Nanobody replacements against an ABM domain-containing protein

The target is an ABM domain-containing protein, with the sequence: MSVVRIVRFKADPADTEEMLVRRAAMVDVVRAKVPGLVEARLSRLEDGTWMDQWHYRTPEDAAAAVADADRHPEVRAAFALVTDPVGEMAEIVDVR

The starting nanobody, numbered sequentially along its chain, is: EVQLVESGGGLVQAGGSLRLSCVASGISKSLYAMAWYRQPPGNERDWVATIIFGVTLSADSVKGRFTVSRDNAKNTLYLQMNSLEPEDTATYYCWDIFRFIWGQGTLVTVSS

Folding the sequences together gives this model.
Amino acid sequence: MSVVRIVRFKADPADTEEMLVRRAAMVDVVRAKVPGLVEARLSRLEDGTWMDQWHYRTPEDAAAAVADADRHPEVRAAFALVTDPVGEMAEIVDVR
Amino acid sequence: EVQLVESGGGLVQAGGSLRLSCVASGISKSLYAMAWYRQPPGNERDWVATIIFGVTLSADSVKGRFTVSRDNAKNTLYLQMNSLEPEDTATYYCWDIFRFIWGQGTLVTVSS
Repeated sequence: MSVVRIVRFKADPADTEEMLVRRAAMVDVVRAKVPGLVEARLSRLEDGTWMDQWHYRTPEDAAAAVADADRHPEVRAAFALVTDPVGEMAEIVDVR
Repeated sequence: EVQLVESGGGLVQAGGSLRLSCVASGISKSLYAMAWYRQPPGNERDWVATIIFGVTLSADSVKGRFTVSRDNAKNTLYLQMNSLEPEDTATYYCWDIFRFIWGQGTLVTVSS
């Protein structure tokens, strides 16, 4: 079964460009480590909160992605611009 | 409010075993993505083991010796630690991955 990790967070609007640059580097590192990362989709909610959805082929892929993530400087750099992160994991049960 | 409380740490001889517990309290009773980390004295926190949707992974340094498990009915995460070595001496923390919450830590000291 495929899964999605959903993280909602805040960031300073002045940091948006830099956040996207750092996020791109983080995505590249994670995808190289975990080929099962299908998609990393970042959306902005109406209130300005960010919602990041990382789709993995299997729960094992999601576990591998988070297991040693903070060892990577690219991951630490991306999260340095993020405040109040809240996440959840979900099973993807239907896609059309 | 979600809180994580670790217990089961202590002093143990090399070759011995300990089982750590992490009790989650709060509103959610859903399956969690949870992890164990450890911080050796004077060092950074190191990842030990993760459990997500019942799938487990462990760091190479503890593979075969440490086992992570979860009892959802008790909202408790366990770390079974066998064949302990002095290098396993650290404060052990549980981590709620999607709530970004750490427990207070429990000290494990392994003497030679």

All structures and binding effects described here are computed predictions, and none has been measured.

1. The binder is modified by Ala33Asn in CDR1 and Phe98Tyr in CDR3, and its predicted affinity holds steady. Ala33 has no stable contact, whereas Asn33 reaches target Met89. Tyr98 also touches Met89, while keeping the phenylalanine's backbone hydrogen bond to target Gly87 and its packing on Gly87 and Glu88. The extra contacts bring no evident gain, so the starting design remains the template.

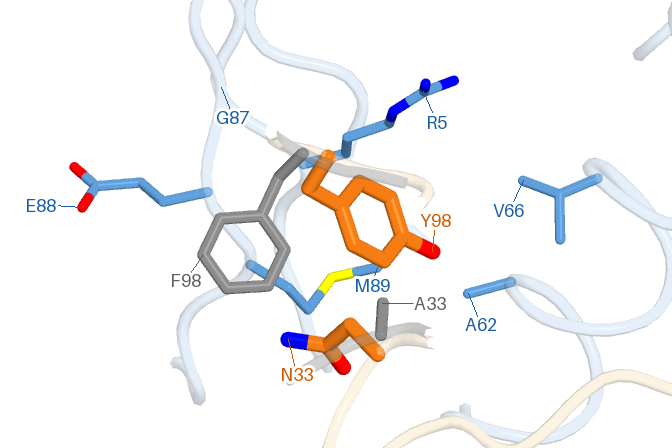
Phe98Tyr and Ala33Asn near target Gly87, Glu88 and Met89, with old side chains gray, new ones orange and target residues blue. In every panel, a dashed line is a polar contact in that particular model; the text goes by what most predictions agree on, which may be fewer bonds.

2. This mutant carries Phe53Leu and Leu57Val, both in CDR2. Predicted outcome: essentially no change in affinity. Phe53 lies against target Val3, Met89 and Ala90, but leucine only grazes the first two. Leu57 covers Ala63 and Ala64 on a target helix, and valine keeps Ala63. Smaller hydrophobic side chains seem tolerable here, though neither is carried forward.

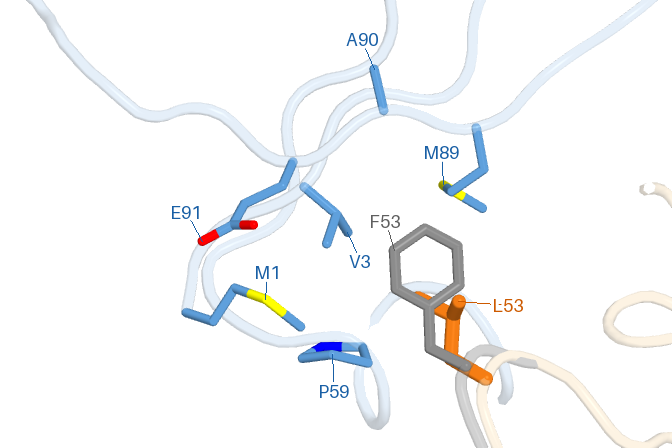
Phe53Leu near target Val3, Met89 and Ala90.

3. Mutant Leu57Ile with Phe100Glu behaves as a compromised binder in the prediction. In the template, Phe100 of CDR3 rests on target Val7, Phe79, Pro85 and Val86, a nonpolar patch where a carboxylate would probably be costly to bury. The mutant cannot be placed reliably on the target, so its contacts are unknown and the isoleucine may share the blame.

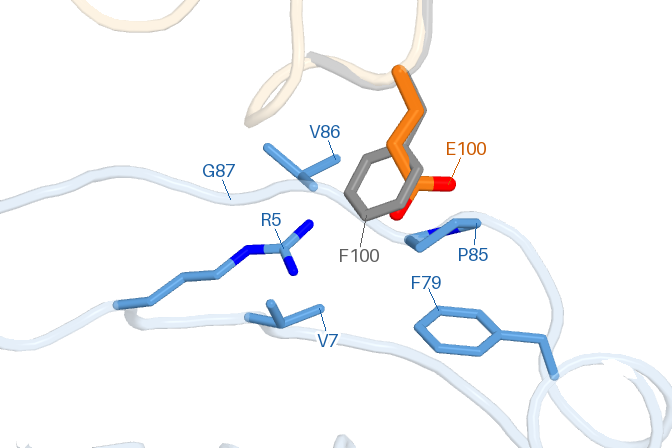
Phe100Glu, overlaid on the template's pose, near target Val7, Phe79, Pro85 and Val86.

4. The sequence containing Leu57Trp and Phe100Arg is predicted to bind more loosely. No dependable binding geometry emerges. Arginine would bring a charge to the same nonpolar patch, close to the target's own Arg5, and tryptophan may be too bulky where leucine meets the two helix alanines.

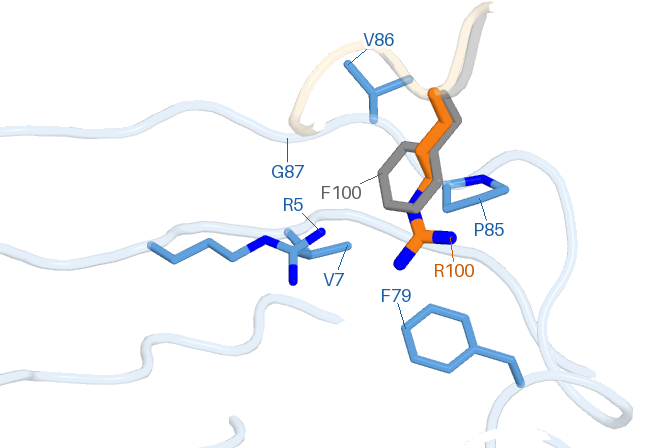
Phe100Arg, overlaid on the template's pose, near target Arg5, Val7 and Phe79.

5. With Val55Leu and Phe100His, the binder's computed affinity falls. Val55 in CDR2 normally packs against target Glu60, but the mutant's position is too uncertain to show what leucine does. Histidine keeps a ring at 100, though a smaller, more polar one that plausibly suits the nonpolar patch less well.

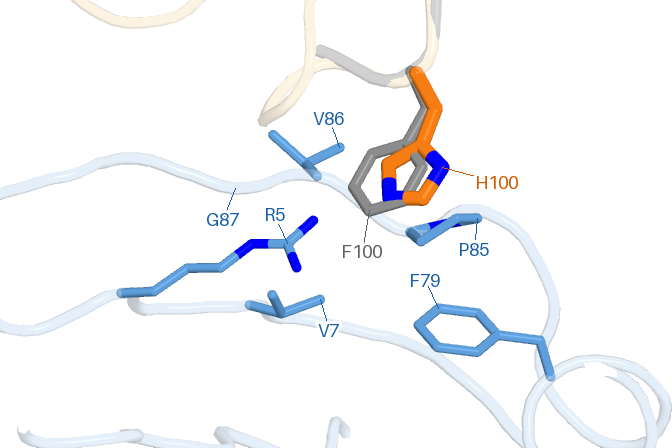
Phe100His, overlaid on the template's pose, near target Val7, Phe79, Pro85 and Val86.

6. The replacements are Phe53Leu and Leu57Gln. Predicted outcome: loss of affinity. The model leaves the complex unresolved, but this sequence differs from mutant 2 only in having glutamine instead of valine at 57, which points to the glutamine. Its amide is presumably a poor partner for the methyl groups of target Ala63 and Ala64.

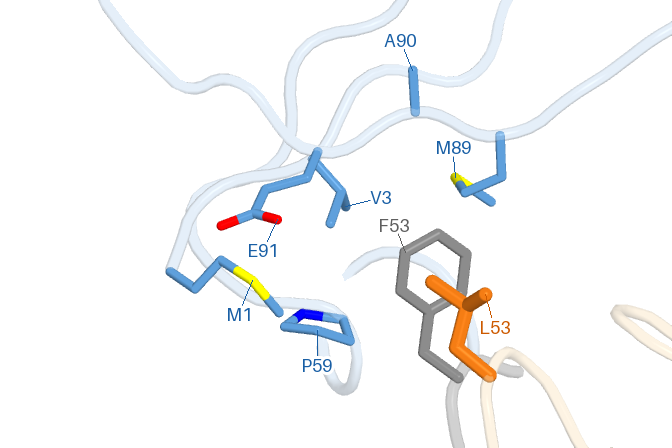
Phe53Leu near target Met1, Val3 and Met89.

7. Mutant Ile52Leu with Leu57Phe is modelled as a poorer binder. Both original CDR2 residues touch target Ala63, and the mutant has no trustworthy placement. Since both replacements stay hydrophobic, shape may matter along this helix, although no contacts are available to confirm it.

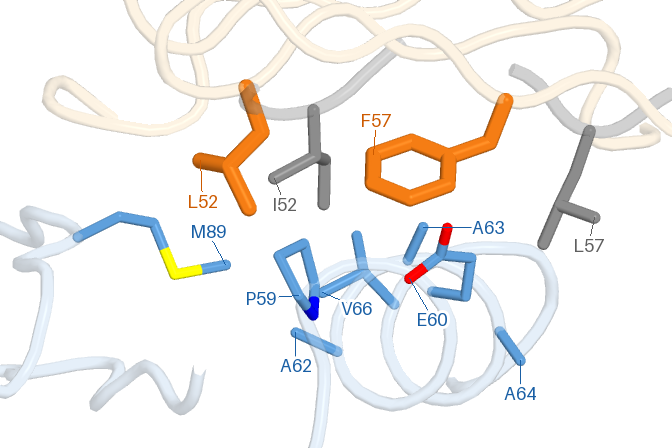
Ile52Leu and Leu57Phe near target Ala62, Ala63, Ala64 and Val66.

8. The sequence containing Leu57Phe and Phe100Met is expected to bind less tightly. Its arrangement on the target is again uncertain. Methionine is nonpolar but lacks the flat ring that packs against target Phe79 and its neighbours. Phe57 also appears in mutant 7, so either replacement could be responsible. The starting design is still the template.

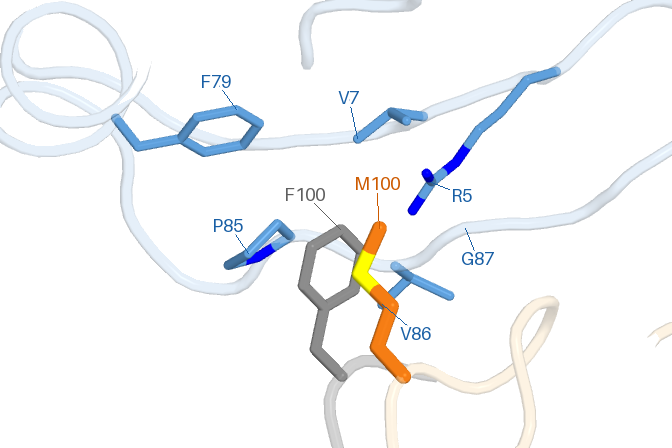
Phe100Met near target Val7, Phe79, Pro85 and Val86.

9. Tyr32Lys and Phe98Asp modify CDR1 and CDR3, and predicted affinity rises sharply. Tyr32 has no lasting contact, while Lys32 forms a salt bridge with target Glu88, hydrogen-bonds to the Met89 backbone and packs on that residue. Asp98 retains the backbone bond to target Gly87 and the packing on Gly87 and Glu88, and adds its own hydrogen bond to the Met89 backbone. Polar partners appear to suit this exposed strand, though the two contributions cannot be separated. This mutant becomes the template.

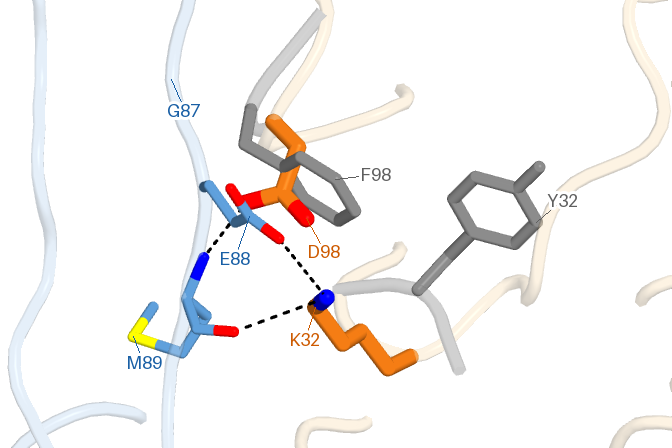
Phe98Asp and Tyr32Lys beside target Gly87, Glu88 and Met89.

10. This mutant adds Phe53Ser and Leu57Asp. Predicted outcome: a large loss of affinity. Ser53 gives up the ring's contacts with target Met1, Val3, Met89 and Ala90, and Asp57 only brushes target Ala64, where leucine packs. Lys32 loses its salt bridge, and both hydrogen bonds to Met89 disappear. Asp98 finds a salt bridge with target Arg5, but this apparently cannot offset stripping two hydrophobic side chains from CDR2.

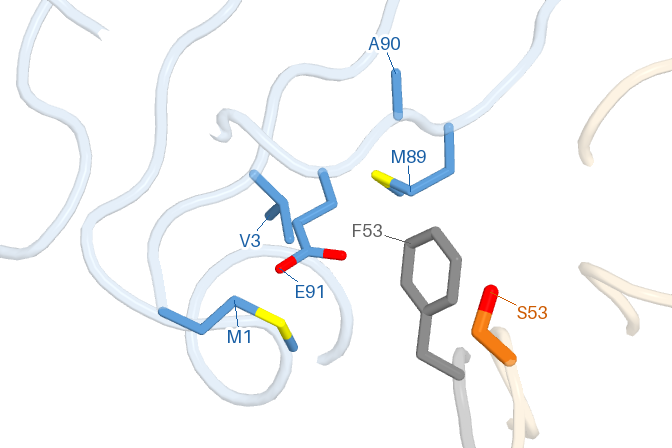
Phe53Ser near target Met1, Val3, Met89 and Ala90.

11. Mutant Ile52Met with Phe53Pro is predicted to be roughly equivalent to the template. Met52 keeps isoleucine's contacts with target Ala63 and Met89 but drops Ala62, and Pro53 leaves the ring's site to skim target Pro59. Lys32 loses its polar bonds, while Asp98 pairs with target Arg5. The ring at 53 therefore seems dispensable, and its removal alone is unlikely to explain mutant 10. The template stays.

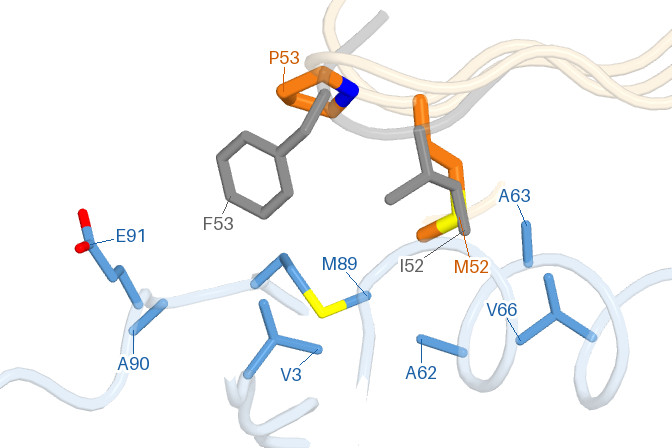
Ile52Met and Phe53Pro near target Val3, Ala62, Ala63 and Met89.

12. The sequence containing Phe53Leu and Val55Pro binds more loosely in the model. Leu53 keeps target Met1 and Val3 but trades Met89 and Ala90 for Glu91. Pro55 retains valine's packing on target Pro59 and Glu60 and adds Met1, while framework Trp47 loses target Asp68. These contacts do not clearly explain the decline, though proline may constrain the CDR2 backbone unfavorably.

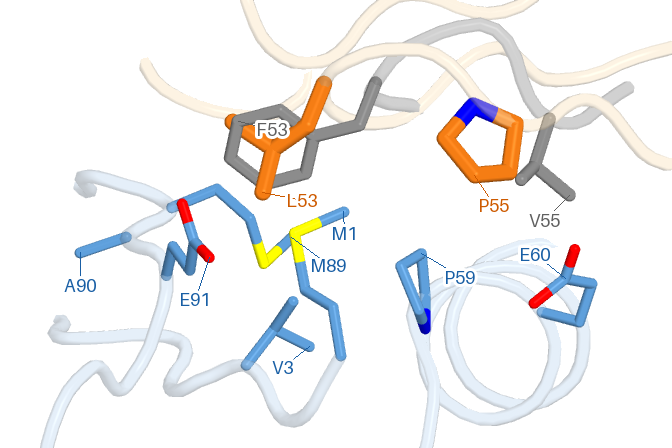
Phe53Leu and Val55Pro near target Met1, Val3, Pro59, Glu60 and Glu91.

13. Ile52Val and Phe100Trp are introduced, and predicted affinity falls. Val52 keeps target Ala63 and gains Val66, but loses Ala62 and Met89. Trp100 touches only target Phe79, leaving Val7, Pro85 and Val86, which suggests that the larger ring does not fit as phenylalanine does. Lys32 also loses its polar bonds. New framework links, from Tyr37 to target Asp70 and from Asp46 to target Arg71, do not appear to compensate.

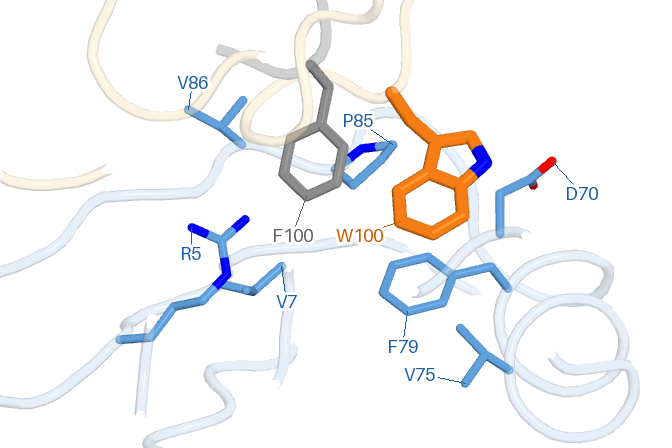
Phe100Trp near target Val7, Phe79, Pro85 and Val86.

14. The replacements are Ile52Tyr and Ile97Tyr. Predicted outcome: gain of affinity. Tyr52 keeps isoleucine's packing on target Ala62, Ala63 and Met89, adds Val66 and hydrogen-bonds to Arg5. In CDR3, Tyr97 preserves a backbone hydrogen bond to Arg5 and also packs on Val66. Asp98 forms a salt bridge with Arg5 and framework Tyr37 bonds to target Asp70, while Lys32 loses its bonds to Glu88 and Met89. The two rings plausibly help by covering more of the target's helix, and both enter the template.

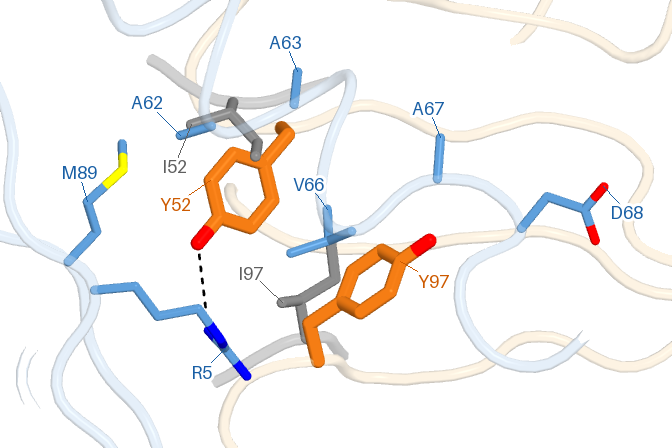
Ile52Tyr and Ile97Tyr near target Arg5, Ala62, Ala63, Val66 and Met89.

15. Mutant Ala33Leu with Phe53Lys is computed to be an improved binder. Leu33 reaches target Arg5, Val66 and Met89, where alanine makes no consistent contact. Phe53, by now packing only on Met89, gives way to a lysine that forms a salt bridge with target Glu91. Tyr52 shifts from target Ala62, Ala63 and Val66 toward Pro59. The added packing and the charge pair could each contribute, and this mutant becomes the template.

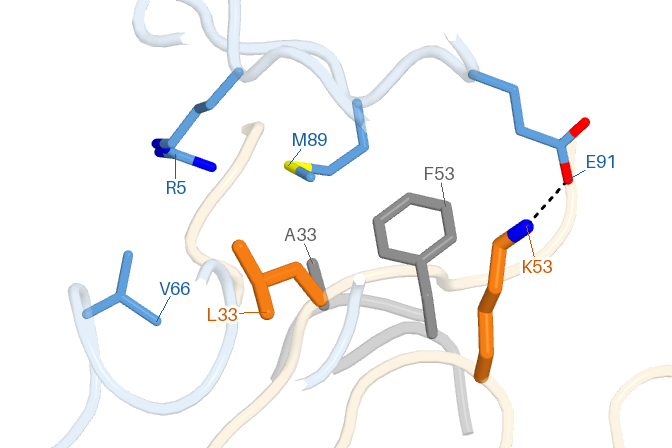
Phe53Lys and Ala33Leu near target Arg5, Val66, Met89 and Glu91.

16. The sequence containing Tyr52Leu and Asp98Met is predicted to bind less tightly. Leu52 keeps target Pro59 and Met89 but loses Val3. Met98 preserves the backbone bond to target Gly87, yet can only pack against Arg5, where aspartate forms a salt bridge. Leu33 also loses target Arg5 and Met89. The missing charge pair is a plausible cause, although Leu52 appears in the weaker mutant 7 too. Neither replacement is kept.

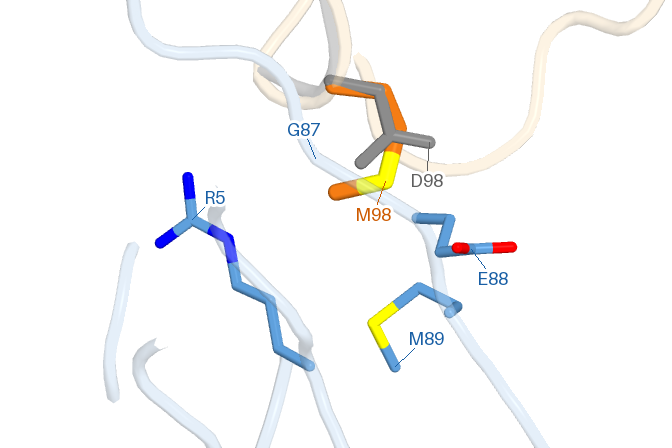
Asp98Met near target Arg5, Gly87, Glu88 and Met89.

The best design is mutant 15, which carries Tyr32Lys, Ala33Leu, Ile52Tyr, Phe53Lys, Ile97Tyr and Phe98Asp. It has a confidently modelled interface and is predicted to bind far better than the starting nanobody.

Its sequence is: EVQLVESGGGLVQAGGSLRLSCVASGISKSLKLMAWYRQPPGNERDWVATIYKGVTLSADSVKGRFTVSRDNAKNTLYLQMNSLEPEDTATYYCWDYDRFIWGQGTLVTVSS

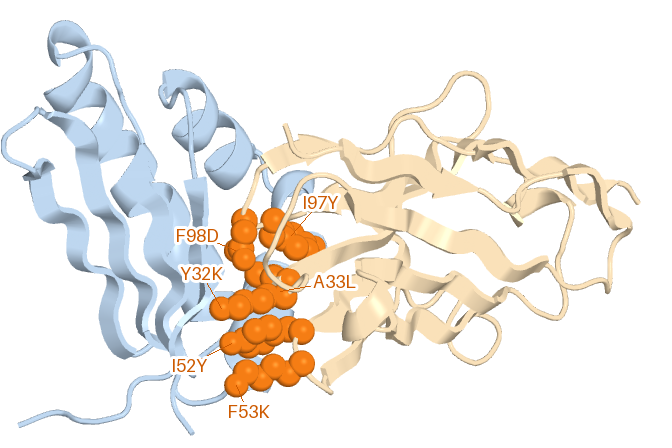
The final complex, with the target pale blue, the binder pale orange and side chains that differ from the start as orange spheres.

Against this target, the predictions favor close nonpolar packing combined with a few well-placed charges. Binder position 100 is best left as phenylalanine, on target Val7, Phe79, Pro85 and Val86. The target's helical face suits compact aliphatic residues at 55 and 57, with framework Trp47 against Ala67 and Asp68 and Tyr37 bonded to Asp70. Leucine at 33 and tyrosines at 52 and 97 supply packing around target Val3, Pro59, Val66 and Met89.

On the target's strands, the favored arrangement has binder Asp98 paired with Arg5 and Lys53 with Glu91, alongside backbone hydrogen bonds from binder 97 to Arg5 and from 98 to Gly87. Lys32 arrives with the largest predicted gain but has no steady contact in the final model, so its role is uncertain.

The predictions disfavor replacing Phe100, putting polar or aromatic residues at 57, and using leucine at 52 or proline at 55. Because replacements come in pairs, most of these preferences are inferences, with the case against glutamine at 57 the most direct.